# Reading a Minibinder Interface, Change by Change

A loop tryptophan on the target, a cytoplasmic protein from Enterobacteriaceae, lies among the aromatic side chains of a 65-residue minibinder.

Target sequence: MNQYLESFCDIFAEAIERYRFDVSATDEDTIVLAQKTYQLKFVMWREAVEVSFCELKTDNSVLVYNVRDFIITQMKDEDRAIPENAVQPGWSEVYKRNICSLYHFSNALKHRLPSMLKGNMDWLELYEKSEWYREPKYENRCI

Starting binder: DLEAFVAVYRVVKGMDLDEKEALYDALEERSEGDPEVARLFEIFKRLMDPDFRFPFGFAERLARR

Here is the predicted structure of the unmutated complex.
């Protein structure tokens, strides 16, 4: 059971509806927004959220771009605003931090990098020239 | 300290998740007995923090060799 799934679906509700993502919790720490030709993968581990854009290559493989740091550099102050009751006082500090991170990424994707949500590669040229670029890796497809 | 953040970032930038988990555990274990390791552990955690903002000059310093 993925402990973030319910909150994730609330945080990404607009994106899920607008871009018609299928949402899957592939394990206890990983949630994927899936489309036909691409996926957005979120891994919550320890005090961190990893964010990847996954370009589907074959039925069994994806090309994975780690885009977390690049997205962070595109955030503006308003993207870091979260709803007043976004976190509950009974949650662990790790859970609260990762929920806040998910809000920040949701806002940044919506406002700064809608091309990633749409599945087009317009963001790639700027990403590849940036100091935040990481060579993409082939992985087996999770879903 | 900008230089410390850049140095740690260069190390962790190329790591996959398994490597980052191994580094986390190593730094956490060693930090109790070594203040310098404790500082590096805090820098590592800050770089992974969802609220982290890359400080002014970070990209320029990162581009230097």
């Amino acid at each position: 059971m993925n402990q973030y799934l319910e909150s994730f679906c609330d945080i990404f509700a607009e994106a899920i509806e607008r871009y018609r993502f299928d949402v899957s919790a592939t394990d206890e720490d990983t949630i994927v927004l899936a489309q036909k030709t691409y996926q957005l993968k979120f891994v919550m581990w320890r005090e961190a959220v990893e964010v990847s854009f996954c370009e589907l290559k074959t039925d069994n493989s994806v090309l994975v771009y780690n885009v977390r740091d690049f997205i962070i550099t595109q955030m503006k102050d308003e993207d870091r605003a979260i709803p007043e009751n976004a976190v509950q006082p009974g949650w662990s500090e790790v859970y609260k931090r990762n929920i806040c991170s998910l809000y920040h990424f949701s806002n940044a994707l919506k406002h700064r990098l809608p091309s990633m949500l749409k599945g087009n590669m317009d963001w790639l040229e700027l990403y590849e020239k940036s100091e935040w670029y990481r060579e993409p890796k082939y992985e087996n497809r999770c879903i | 300290d900008l230089e410390a953040f850049v140095a740690v970032y260069r190390v962790v930038k190329g790591m996959d998740l398994d490597e980052k988990e191994a580094l986390y555990d190593a730094l956490e274990e060693r930090s109790e007995g070594d203040p310098e390791v404790a500082r590096l552990f805090e820098i590592f955690k800050r770089l992974m923090d969802p609220d982290f903002r890359f400080p002014f000059g970070f990209a320029e310093r990162l581009a230097r060799r």

That tryptophan is W132, and another, W45, sits on a target strand facing binder helices 2 and 3. All structures and binding outcomes here are computed predictions, not laboratory measurements. Each change is made to the incumbent, the best binder so far.

## Design 1: G14N

G14, in helix 1, has no stable target contact. What G14N produces is tighter predicted binding, making this the incumbent. The asparagine only grazes target R134 and K137, so the contacts offer little explanation.

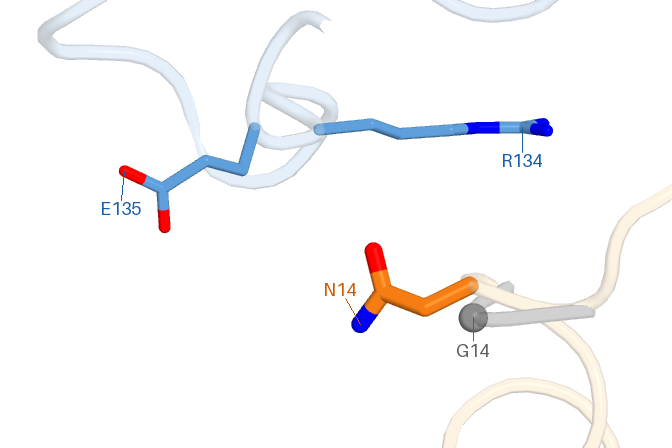
G14N near target R134 and E135, with the old residue gray, the new orange and the target blue. Dashes in these pictures mark polar contacts in a single prediction; a bond that most other predictions lack is treated as absent in the text.

## Design 2: N14M+L17K+M48G

N14 grazes the target, L17 (helix 2) and M48 (helix 3) rest on target W45, and M48's backbone hydrogen-bonds to target R68. With these changes, the binder likely ranks above the incumbent, and replaces it. K17 forms a salt bridge with target D29 and touches V43 and W45, while G48 makes only glancing contacts. No single change can be credited.

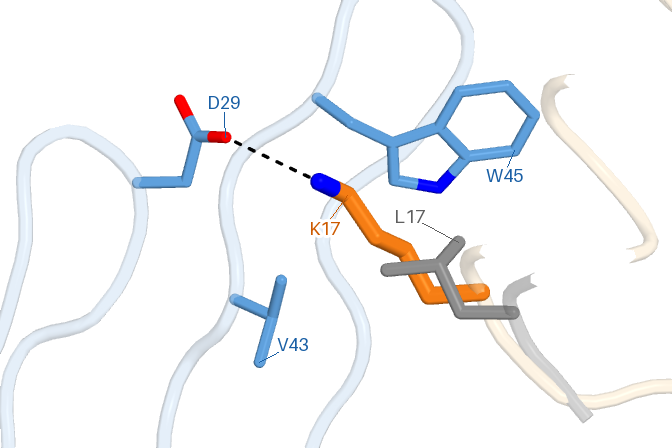
L17K with target D29, V43 and W45.

## Design 3: D49G

D49, in the loop after helix 3, pairs with target R97. Carrying D49G, the binder forms a predicted interaction that roughly matches that of the incumbent, which stays. Glycine gives up the salt bridge, suggesting it adds little overall.

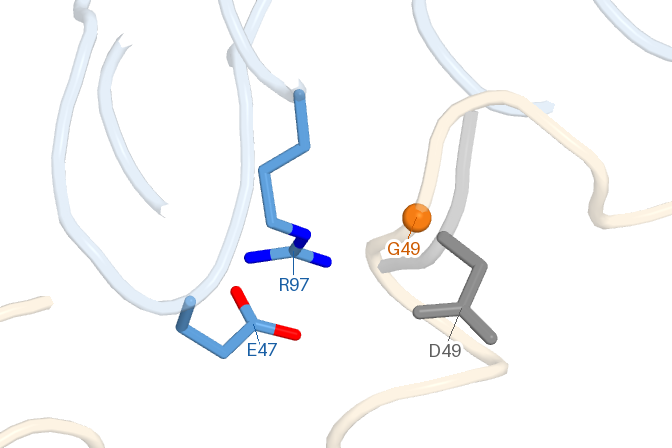
D49G with target E47 and R97.

## Design 4: K17L+G48M+D49G+F56P

K17 and D49 pair with target D29 and R97, G48 skims the surface, and loop residue F56 has no lasting contact. With these changes, the binder is predicted to bind more tightly and becomes the incumbent. L17 and M48 again cover target W45, and M48 regains its backbone bond to R68. Burying the tryptophan plausibly helps, as might loop stiffening by the noncontacting P56.

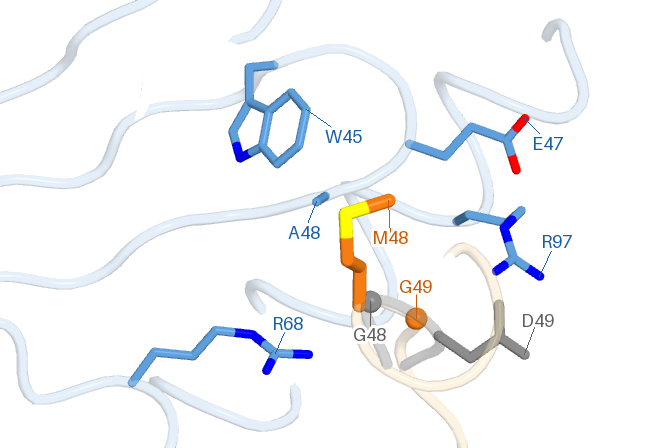
G48M+D49G with target W45, E47, A48, R68 and R97.

## Design 5: E21D+L47I+F54P+R64A

E21 (helix 2) touches target W45 and R46, and L47 (helix 3) bonds through its backbone to target R68. Loop residue F54 nestles among target D69, I72, T73 and W132, while R64 has no steady partner. What these changes produce is weaker predicted binding. D21 pairs with R46 and I47 keeps the backbone bond, but P54 reaches only W132. Lost aromatic packing is a likely cost.

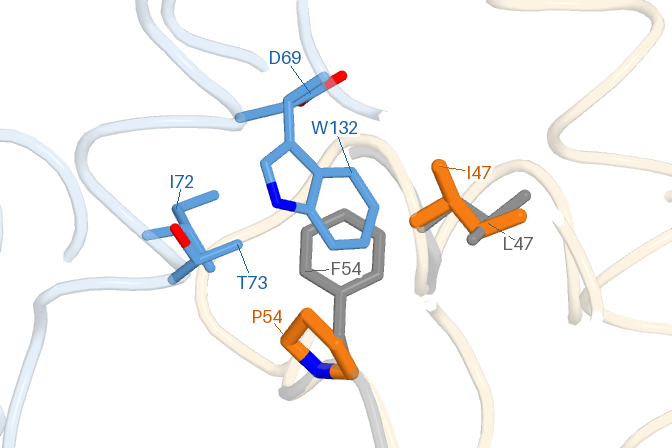
F54P+L47I with target D69, I72, T73 and W132.

## Design 6: F58Y

F58, in helix 4, lies against target W132. With F58Y, the binder likely ranks far below the incumbent. Tyrosine loses that contact, perhaps because its added hydroxyl cannot fit a snug, nonpolar space.

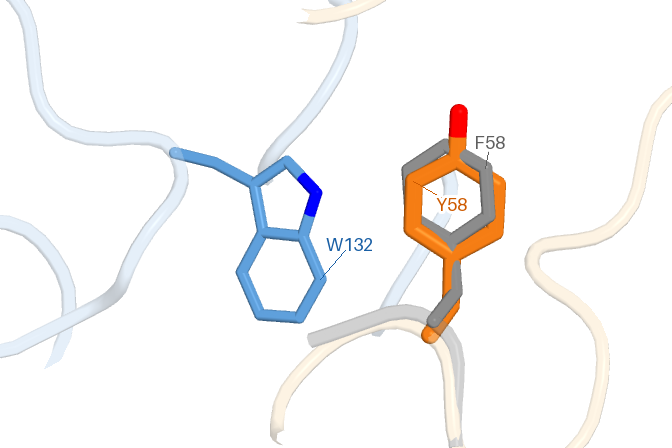
F58Y with target W132.

## Design 7: L17Q+D51N+R53K

L17 covers target W45. In the binder's loop, D51 brushes target R80 and R53 pairs with target D77. Carrying these changes, the binder forms a far weaker predicted interaction than the incumbent. Those contacts persist, but binder P50 loses its backbone bonds to target R80 and H104. A shifted loop or a more polar cover for W45 could be responsible.

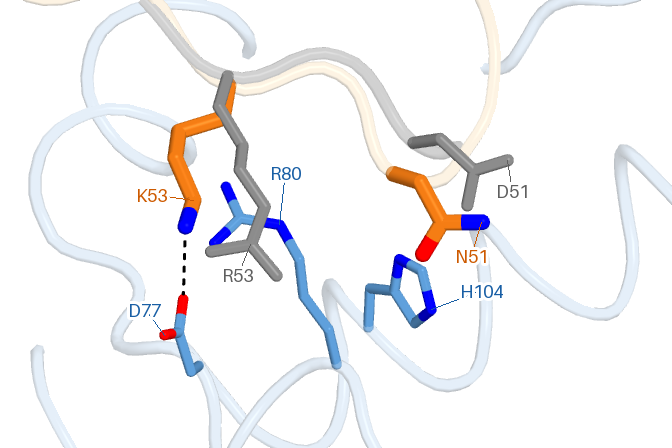
R53K+D51N with target D77, R80 and H104.

## Design 8: K13L+D16T+L62I

K13 (helix 1) hydrogen-bonds to target E131's backbone, D16 skims target R134 and K137, and L62 (helix 4) touches target W132. With these changes, the binder is predicted to bind less tightly. I62 retains W132 and T16 makes no stable contact. Leucine's side chain cannot donate K13's hydrogen bond, a plausible cost.

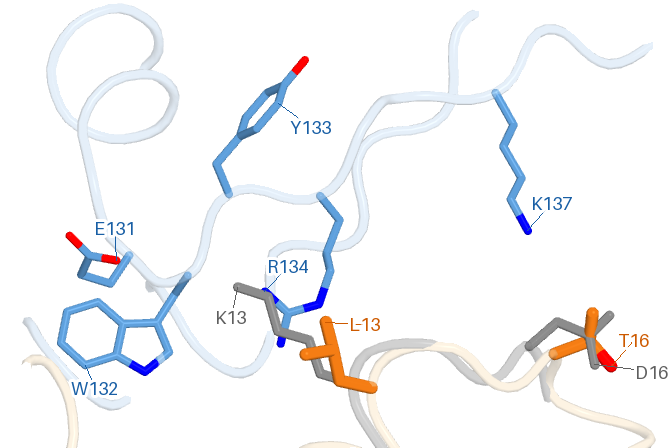
K13L+D16T with target E131, W132, Y133, R134 and K137.

## Design 9: D16Y+G49S+R53D+L62W

D16 and G49 touch the target lightly, while R53 and L62 engage target D77 and W132, respectively. What these changes produce is much weaker predicted binding. Y16, S49 and W62 all add contacts, but D53 loses the salt bridge. Placing a negative charge near D77 may outweigh those additions.

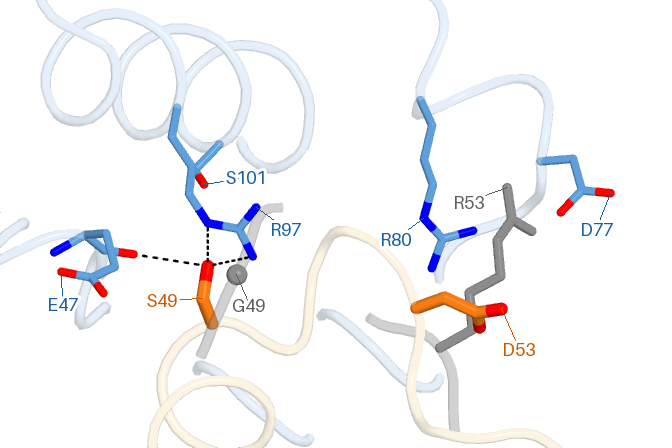
G49S+R53D with target E47, D77, R80, R97 and S101.

## Design 10: P50I+D51E+R53K

Loop residue P50 sits against target R97, C100 and S101, while D51 brushes target R80 and R53 pairs with D77. With these changes, the binder likely ranks below the incumbent. K53 keeps the salt bridge, and I50 reaches target I72, M75 and F105 but loses the backbone bond to H104. Proline's hold on loop shape may matter more than extra hydrophobic contact.

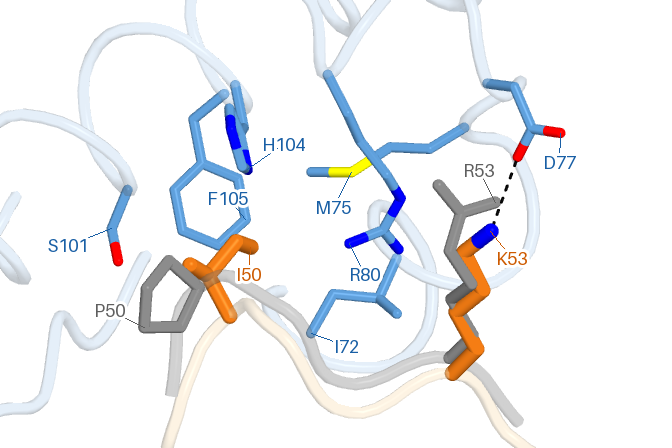
P50I+R53K with target I72, M75, D77, R80, S101, H104 and F105.

## Design 11: M14D+M48Q+G49D

M14 has no steady partner, M48 covers target W45 and A48, and G49 skims the surface. Carrying these changes, the binder forms a much weaker modelled interaction than the incumbent. D14 grazes target R134, D49 pairs with target R97, and Q48 leaves W45. Since aspartate and glycine ranked alike at 49, suspicion falls on the other two changes.

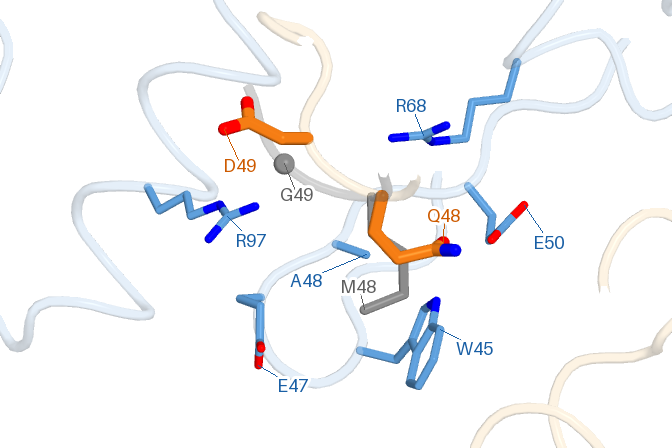
M48Q+G49D with target W45, E47, A48, E50, R68 and R97.

## Design 12: E21S

E21 lies along target W45 and R46. With E21S, the binder is expected to bind less tightly. Serine hardly reaches either, suggesting that glutamate's length supplies useful packing.

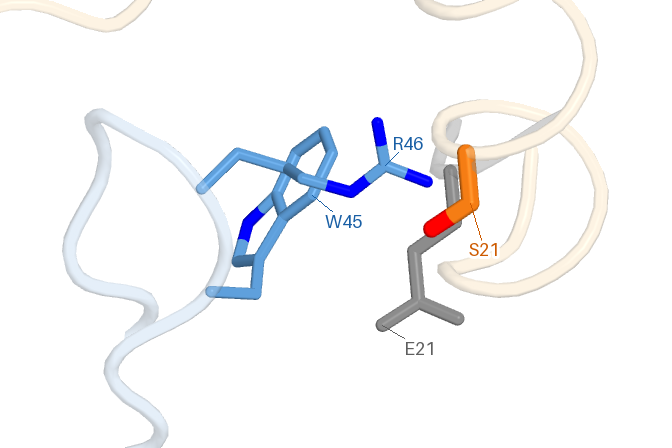
E21S with target W45 and R46.

## Design 13: Y24H+K45N+L47E

Y24 (helix 2) rests on target R46 and E47, hydrogen-bonding to the latter. K45 (helix 3) grazes target E47 and R97, and L47's backbone bonds to R68. What these changes produce is far weaker predicted binding. The binder cannot be placed reliably, so contacts cannot say why.

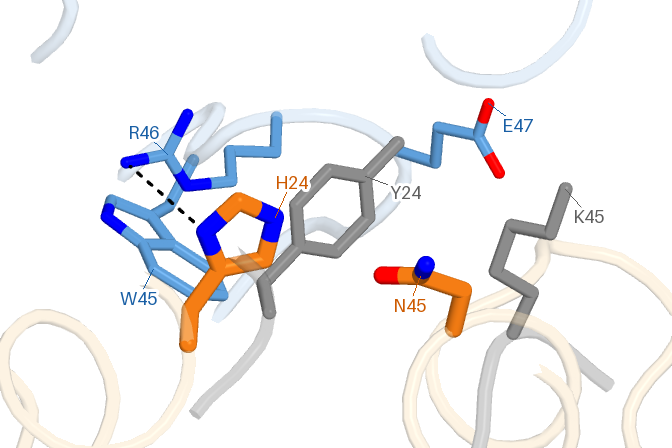
Y24H+K45N with target W45, R46 and E47.

## Design 14: D51H

D51 only brushes target R80. With D51H, the binder likely ranks below the incumbent. Histidine lightly touches target R80 and H104, which explains little, though a negative charge may suit this arginine-rich neighborhood.

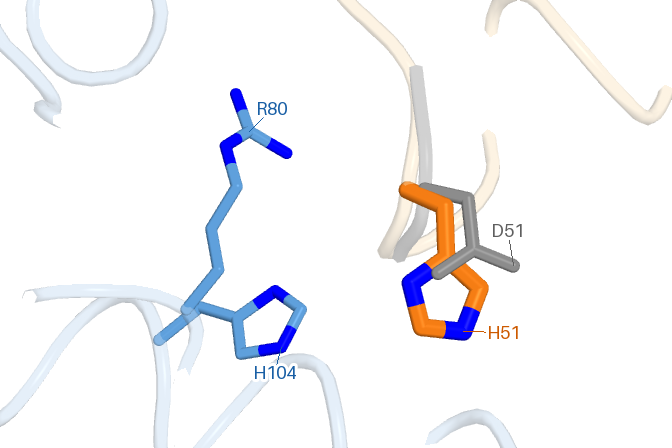
D51H with target R80 and H104.

## Design 15: Y24P+P50T+R53K+F54E

Y24 bonds to target E47, while P50, R53 and F54 engage the target's helices. Carrying these changes, the binder forms a far weaker computed interaction than the incumbent. T50 hydrogen-bonds to target S101 and H104, and K53 retains target D77, but P24 loses the E47 bond and E54 has no stable contact. Proline may distort helix 2, and glutamate probably suits F54's largely nonpolar site poorly.

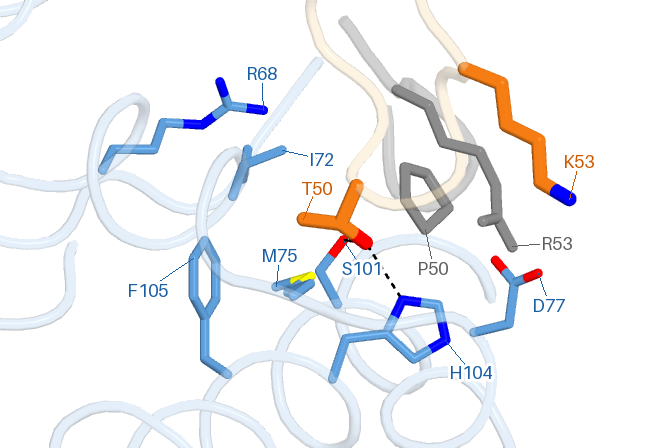
P50T+R53K with target R68, I72, M75, D77, S101, H104 and F105.

## Design 16: L17K

L17 rests on target W45. With L17K, the binder is predicted to bind less tightly. Lysine touches target V43 and W45, this time without pairing with D29. Leucine seems the better partner for the ring here, so design 2 may have advanced despite its lysine.

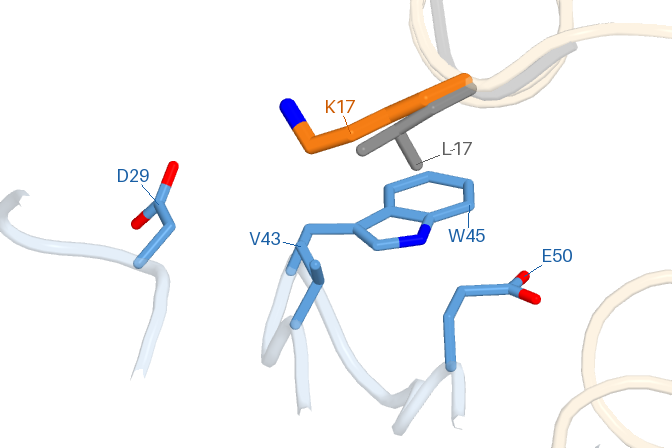
L17K with target D29, V43, W45 and E50.

## What this target wants

Design 4 is the best overall. It differs from the start by G14M+D49G+F56P and ranks far above it, with a confidently predicted interface.

Final binder: DLEAFVAVYRVVKMMDLDEKEALYDALEERSEGDPEVARLFEIFKRLMGPDFRFPPGFAERLARR

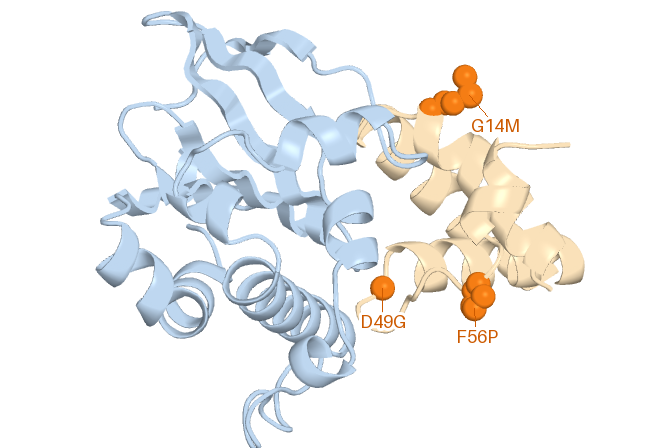
The final complex, with the target pale blue, the binder pale orange and side chains that differ from the start as orange spheres.

The predictions favor nonpolar cover for both target tryptophans: binder F54 and F58, alongside L62, at W132, and binder L17, probably with M48, at W45. They also favor the reach of binder E21, hydrogen-bonding side chains at 13 and 24, and a loop with proline at 50, aspartate at 51 and a positive charge at 53 facing target D77. Single changes support the preferences at 17, 21, 51 and 58, while the rest are inferred from combinations.

The predictions argue against a hydroxyl on the ring at 58, polar residues at 17 and shorter side chains at 21, and more tentatively against acids at 53 or 54. Extra contacts elsewhere are no assurance of making up for such losses.